The target is a nucleotidyltransferase domain protein from Ruminococcus.

Target sequence: MVTLEEMLNDETIQDIIKYAKQYDLDKVVLFGSRAKGIARKFSDYDLLIYGDEPSMLDYYLFLTDEYLSPYSFDVVIDGHYSKELKEEVDNTGVVIYEKVR

Starting nanobody, numbered sequentially: QVQLQESGGGLVQAGGSLRLSCAASGTTEPFLNGGWYRQAPGKERELVAGIYGDGSTKYADSVKGRFTISRDNAKNTVYLQMNSLKPEDTAVYYCAVVLDDDSGDGGLGRYWGQGTQVTVSS

A model of the two together, with the target as the first chain:
Amino acid sequence: MVTLEEMLNDETIQDIIKYAKQYDLDKVVLFGSRAKGIARKFSDYDLLIYGDEPSMLDYYLFLTDEYLSPYSFDVVIDGHYSKELKEEVDNTGVVIYEKVR
Amino acid sequence: QVQLQESGGGLVQAGGSLRLSCAASGTTEPFLNGGWYRQAPGKERELVAGIYGDGSTKYADSVKGRFTISRDNAKNTVYLQMNSLKPEDTAVYYCAVVLDDDSGDGGLGRYWGQGTQVTVSS
Repeated sequence: MVTLEEMLNDETIQDIIKYAKQYDLDKVVLFGSRAKGIARKFSDYDLLIYGDEPSMLDYYLFLTDEYLSPYSFDVVIDGHYSKELKEEVDNTGVVIYEKVR
Repeated sequence: QVQLQESGGGLVQAGGSLRLSCAASGTTEPFLNGGWYRQAPGKERELVAGIYGDGSTKYADSVKGRFTISRDNAKNTVYLQMNSLKPEDTAVYYCAVVLDDDSGDGGLGRYWGQGTQVTVSS
């Protein structure tokens, strides 16, 4: 499992969190190899994001169309995932951002 | 294979109207988001209008009140009604959509049209 210290030292994870706040998302969960701590140098960032649908889509559009990065992002939005994917996220995902109510 | 077919561009006099259409083929999924973007020579591409699955919309300040985005889910089509056109609206207009095109795997697909020229003469 990726540690909080490792996430704070990951420039890309810091940007993921920064923009999650900016786009007013409710929660971001990192999953896949980076969450498990087995990522290779150029492994994708696998994200499941939560929020109202326009906010989630605007965040996705920003990462896809505008954000400059050498890494690829696999962005999954709440309500649009398989049962198998959701089970993976529930078992191995790490909440990296959650809005305080 | 998802393909977007844009239509409705052309030459029009200032004050006139055009209606752009963008139809998706190669998918049965409705759009999660549809949008129109434009790029004038020497400028960066900008969002003109967007529409989301819940029907909510957003517009660039420069087109508010003149342009209307809409969608027809039965035809998998996004429209842009452009009224009160000005010479500064001259640009190549691009349709872009977001699909949930991996129906069990959760990945989103981002697709772009080839562009259609809109030219507004004074």

All structures and binding changes here are computer predictions, not laboratory observations.

The first step changes the nanobody's Asn33 to Leu, Gly53 to Arg, Asp105 to Gly and Gly107 to Ile. The modelled interface improves, and this variant becomes the parent. Leu33, in CDR1, packs against the target's Leu57 and Leu61, a hydrophobic patch the asparagine only grazed. Arg53, in CDR2, adds a salt bridge to the target's Glu53 and a hydrogen bond to its His80. In CDR3, Gly105 makes a backbone hydrogen bond with the target's Ser82, and Ile107 rests against its Asp74. Any of the four could contribute.

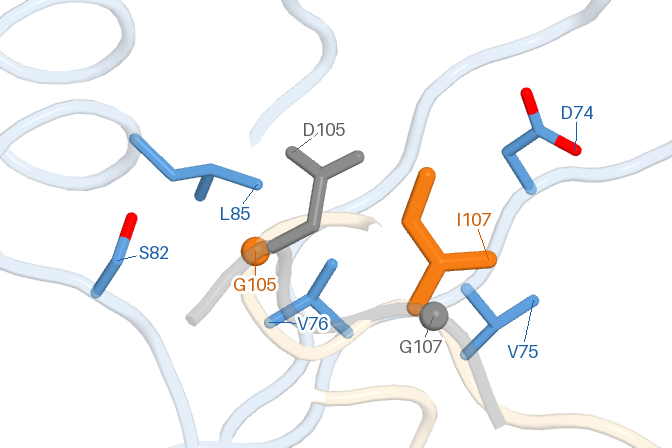
Asp105 to Gly and Gly107 to Ile near the target's Asp74, Val75 and Ser82, with old side chains gray, new ones orange and target residues blue. These views use one predicted model apiece and draw its polar contacts as dashes; a bond that most other predictions lack is treated as absent in the text.

Next come Leu33 to Tyr and Leu108 to Lys. Computed binding drops sharply. Leu108 packed on the target's Tyr60 and Val75 and hydrogen-bonded to both through its backbone. Lysine keeps none of this, probably because its charge suits that hydrophobic spot poorly. Tyr33 retains the target's Leu61 but loses Leu57.

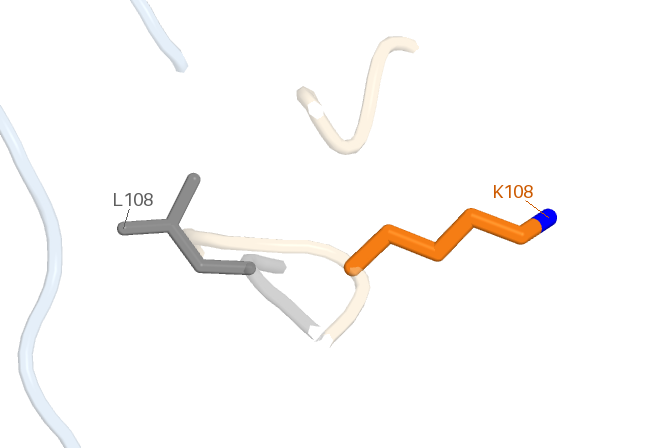
Leu108 to Lys, with the old binder laid onto the new pose.

With Arg53 to Gln, Val98 to Met and Gly106 to Tyr, the design comes out far behind in the prediction. The nanobody docks differently: Met98 lies on the target's Pro70 and Tyr71, away from Val98's partner Tyr60, while Tyr106 reaches its Arg34 and Ala39. Gln53 has no lasting contact.

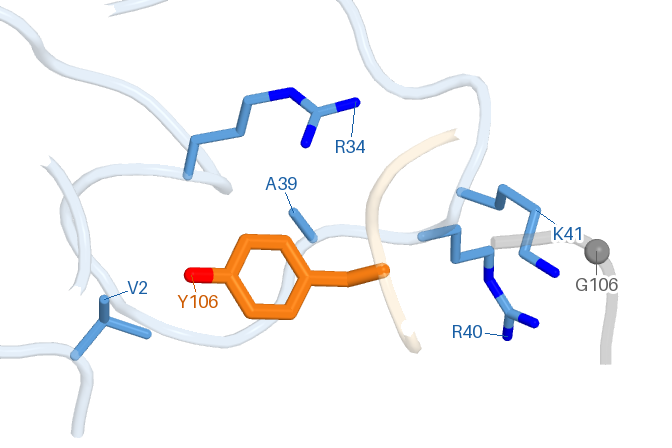
Gly106 to Tyr near the target's Arg34 and Ala39, with the old binder laid onto the new pose.

The following step combines Glu29 to Gln, Arg53 to Leu, Ser103 to Asp and Gly109 to Ala, and computed binding goes down. Leucine cannot reproduce the arginine's bonds to the target's Glu53 and His80. That is the likeliest cause, since the other three positions make little or no contact before or after.

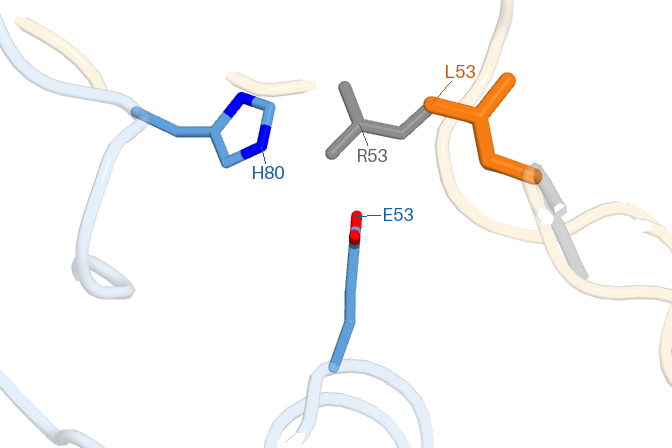
Arg53 to Leu beside the target's Glu53 and His80.

Arg53 to Leu appears again with Gly105 to Glu, Ile107 to Tyr and Arg110 to Leu. The modelled interface deteriorates badly. Glu105 keeps the backbone bond to the target's Ser82, and Tyr107 adds packing on its Phe31, Val76 and Leu85. But both arginines' salt bridges, to the target's Glu53 and Asp65, disappear. The nanobody's Arg45 picks up Asp65, apparently without making up the loss.

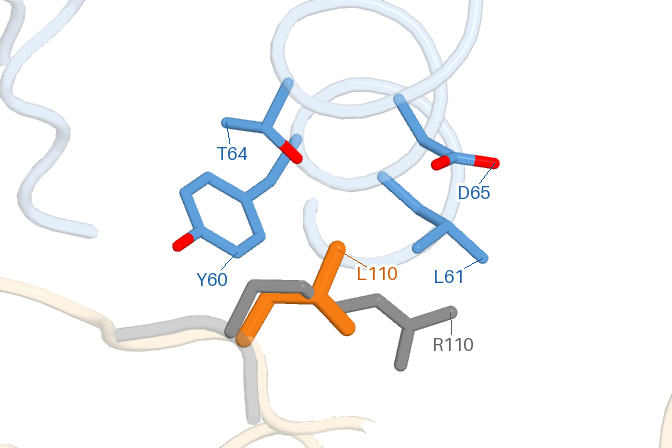
Arg110 to Leu among the target's Tyr60, Leu61, Thr64 and Asp65.

Changing Leu32 to Asp, Leu33 to Val, Arg53 to Lys and Gly109 to Phe puts the design far behind in the prediction. No reliable binding arrangement emerges. Both CDR1 leucines covered the target's Leu57, so introducing a charge at one and shortening the other may spoil that hydrophobic fit.

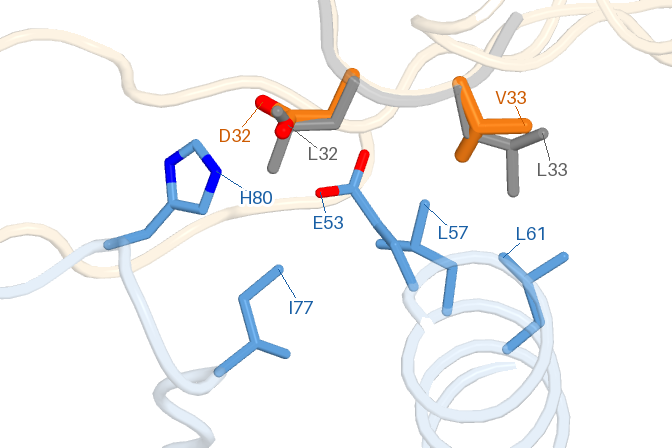
Leu32 to Asp and Leu33 to Val near the target's Leu57 and Leu61, laid onto the parent's pose.

Tyr52 to Phe, Val98 to Ile and Asp100 to Pro together send computed binding steeply down. The nanobody's placement becomes uncertain. Phenylalanine lacks the hydroxyl available for Tyr52's hydrogen bond to the target's Asp58, and proline restricts the CDR3 backbone. Either might matter, as might extra bulk at 98, against the target's Tyr60.

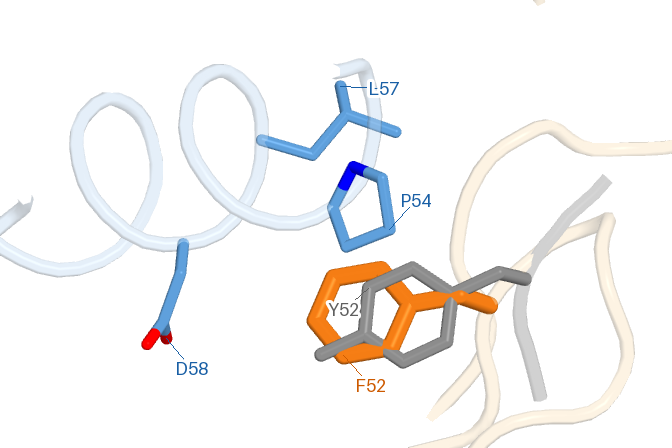
Tyr52 to Phe beside the target's Pro54, Leu57 and Asp58.

Another step makes Leu32 to Met, Leu33 to Lys and Ile107 to Phe. The modelled interface deteriorates markedly. Met32 touches more of the target, and Phe107 stays on its Asp74. Lys33, however, trades packing on the target's Leu57 and Leu61 for a salt bridge with Asp58, while CDR3 loses its backbone bonds to the target's Val75 and Ser82. A new charge pair seems poor compensation.

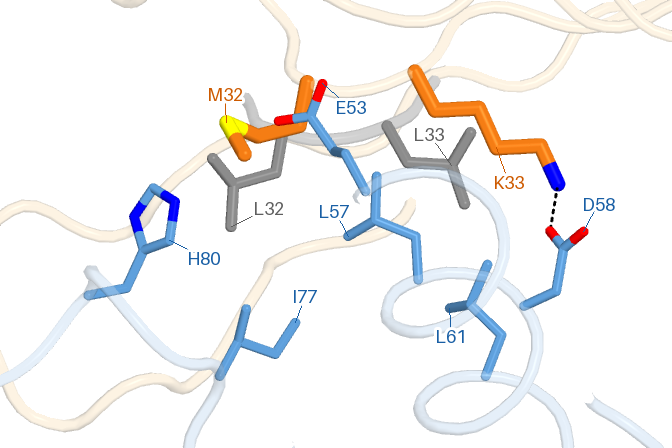
Leu32 to Met and Leu33 to Lys near the target's Leu57, Asp58 and Leu61.

After Gly105 to Asp and Gly106 to Gln, computed binding falls a long way. The complex cannot be placed with confidence. These glycines lie along the target's Val75, Val76, Tyr81 and Ser82, where side chains may crowd the loop or restrict its shape. The starting design docked with Asp105, which casts more suspicion on Gln106.

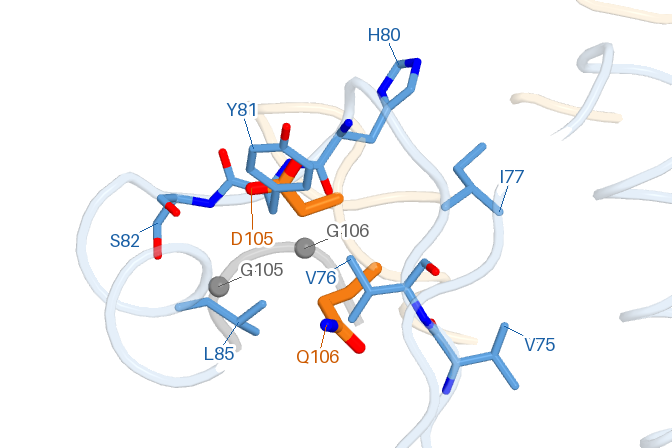
Gly105 to Asp and Gly106 to Gln near the target's Val76, Tyr81 and Ser82, laid onto the parent's pose.

The combination of Leu33 to Gln, Arg53 to Leu, Asp100 to Ser and Gly106 to Tyr lands far behind in the prediction. With no dependable structure, the cause is unclear. The mutations make a hydrophobic contact polar, remove the charge facing the target's Glu53 and put a large ring in place of a glycine.

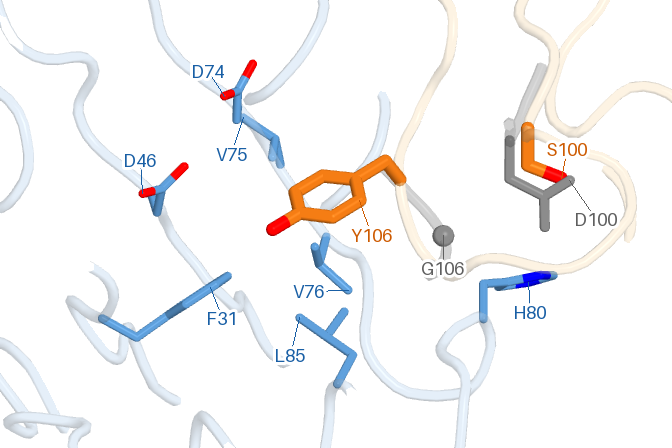
Gly106 to Tyr and Asp100 to Ser near the target's Asp74, Val76 and His80.

Leu33 to Thr, Lys58 to Tyr, Val98 to Ile and Gly106 to Asp come next. Computed binding is much lower. The docking is again unresolved, but tyrosine cannot replace Lys58's salt bridge to the target's Asp58, and threonine offers its Leu57 and Leu61 less hydrophobic surface.

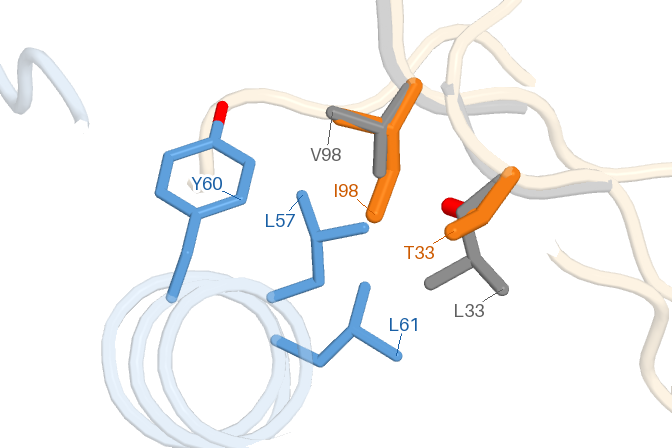
Val98 to Ile and Leu33 to Thr near the target's Leu57, Tyr60 and Leu61, laid onto the parent's pose.

With Tyr52 to Arg and Arg110 to Lys, the modelled interface deteriorates severely. No convincing complex forms. Position 52 gives up the ring that lay on the target's Pro54 and Leu57. Lys110 keeps a positive charge for the target's Asp65, but lacks arginine's flat, hydrogen-bond-rich tip. The two effects cannot be separated.

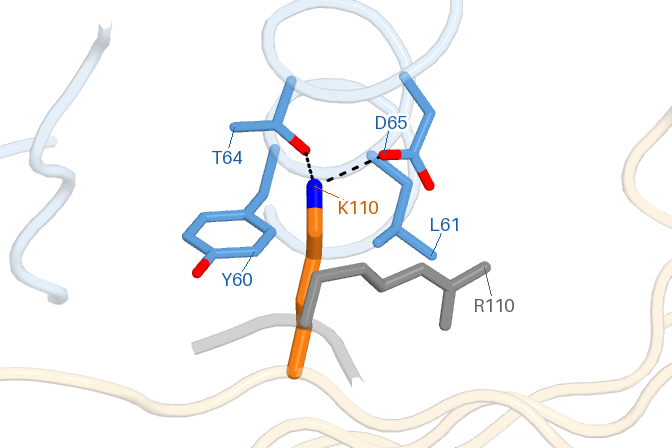
Arg110 to Lys near the target's Tyr60, Leu61 and Asp65.

Leu99 to Met and Asp100 to Ala, both in CDR3, come out ahead in the prediction and are carried forward. Neither position makes a firm contact before or after. Leu32 gains packing on the target's His80, while Arg110 loses some on its Tyr60 and Thr64. The contacts leave the gain unexplained, though shedding a negative charge may help near this acidic surface.

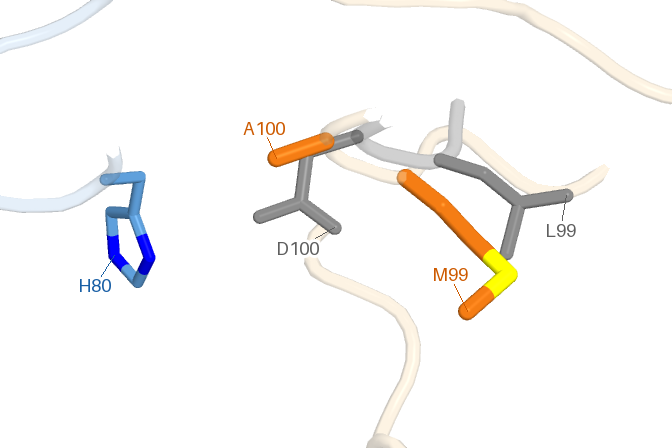
Asp100 to Ala and Leu99 to Met, with the target's His80.

Pro30 to Gly and Asp54 to Asn leave computed binding essentially unchanged, so the parent stays. Position 30 remains off the interface, and position 54 only brushes the target's Pro54 with either side chain.

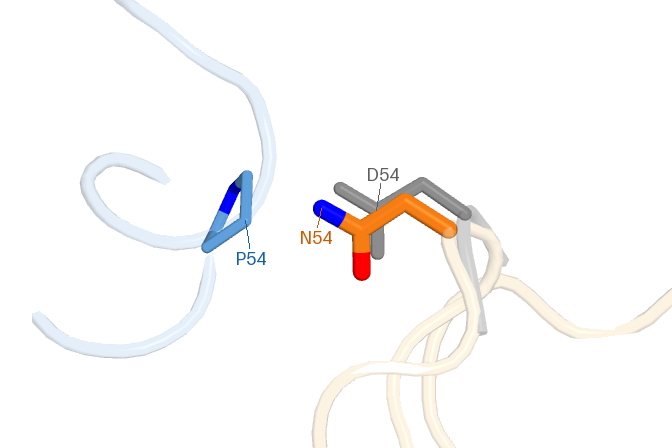
Asp54 to Asn beside the target's Pro54.

Pairing Arg53 to Leu with Ile107 to Gly drives computed binding far down. The bonds to the target's Glu53 and His80 vanish, as does the packing on its Asp74. Two separate parts of the interface lose a foothold, with little gained in return.

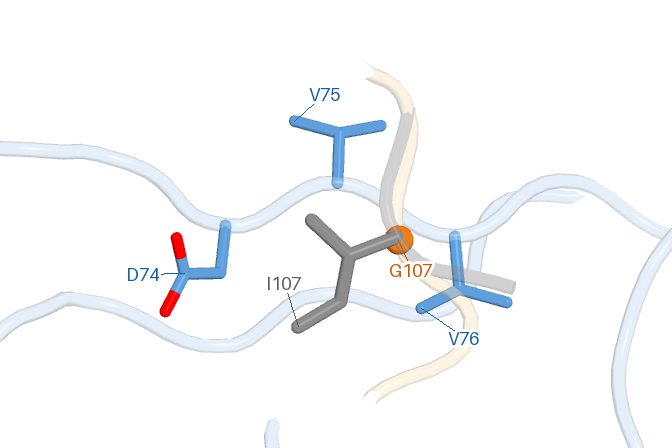
Ile107 to Gly near the target's Asp74, Val75 and Val76.

Arg53 to Asn, Gly104 to Met and Gly106 to Tyr leave the design well behind in the prediction, by a large margin. Tyr106 packs on the target's Phe31, Asp74, Val76 and Leu85, but the loop seems to shift: Ile107 leaves Asp74, and Met104 takes over Gly105's bond to the target's Ser82. With the arginine gone, the nanobody's Asp54 also sits close to the like-charged Glu53 of the target.

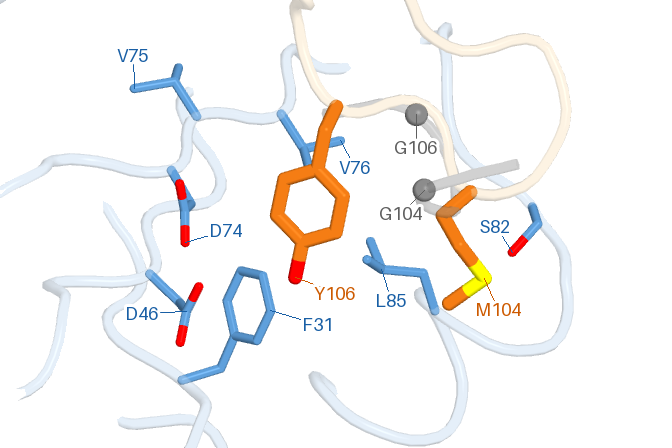
Gly106 to Tyr and Gly104 to Met near the target's Phe31, Asp74, Ser82 and Leu85.

The next mutations are Phe31 to Leu, Gly104 to Arg and Gly109 to Thr. Computed binding goes up, giving a new parent. Where glycine only skimmed the target's Leu85, Arg104 forms a salt bridge with its Asp74. This plausibly explains the gain, as Leu31 makes no lasting contact and Thr109 merely grazes the target's Tyr60.

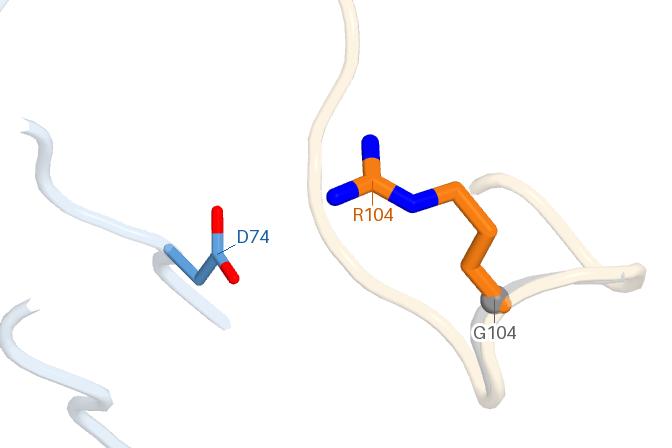
Gly104 to Arg beside the target's Asp74.

Leu33 to Tyr, Arg53 to Leu, Asp54 to Leu and Thr109 to Phe produce a tie in the prediction, and the parent is retained. Tyr33 covers the target's Leu57 and Leu61 this time. The salt bridges from positions 53 and 104 are lost, but Leu54 and Tyr52 now pack on the target's Glu53, which may compensate. Arg53 is evidently replaceable in some settings.

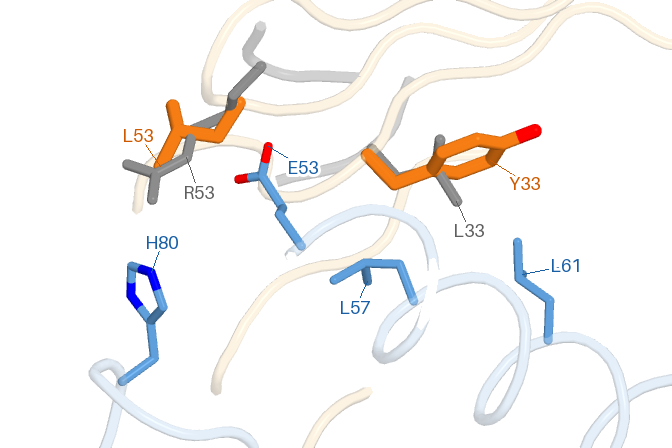
Leu33 to Tyr and Arg53 to Leu near the target's Glu53, Leu57, Leu61 and His80.

The best design comes out far ahead of the start in the prediction, with a confidently modelled interface. It carries Phe31 to Leu, Asn33 to Leu, Gly53 to Arg, Leu99 to Met, Asp100 to Ala, Gly104 to Arg, Asp105 to Gly, Gly107 to Ile and Gly109 to Thr.

Final sequence: QVQLQESGGGLVQAGGSLRLSCAASGTTEPLLLGGWYRQAPGKERELVAGIYRDGSTKYADSVKGRFTISRDNAKNTVYLQMNSLKPEDTAVYYCAVVMADDSRGGILTRYWGQGTQVTVSS

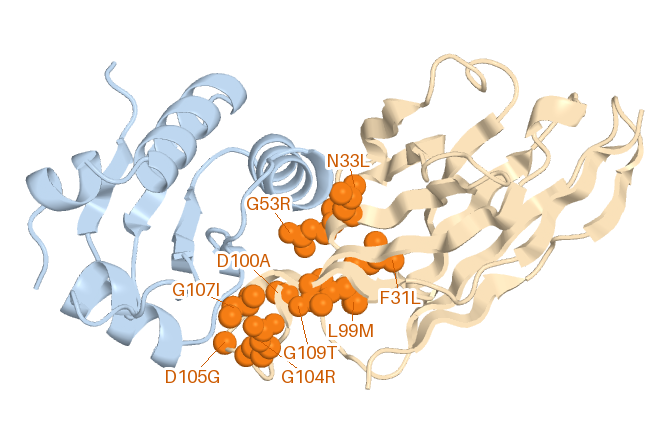
The final complex, target pale blue and nanobody pale orange, with side chains that differ from the start as orange spheres.

For this target, the predictions favor hydrophobic cover over its Leu57, Tyr60 and Leu61, supplied by the nanobody's Leu32, Leu33, Tyr52, Val98 and Leu108. Around that core they favor positive partners for the target's acids: Arg53 for Glu53, Lys58 for Asp58, Arg104 for Asp74 and Arg110 for Asp65. Tyr52 adds a hydrogen bond to the target's Asp58. CDR3 does best with glycines at 105 and 106, Ile107 against the target's Asp74, and backbone bonds to its Val75 and Ser82.

Every step changed several residues, so individual roles remain inferences. Still, the predictions argue against charged or polar replacements at 32, 33 and 108, any side chain at 106, and giving up a salt bridge with nothing to compensate.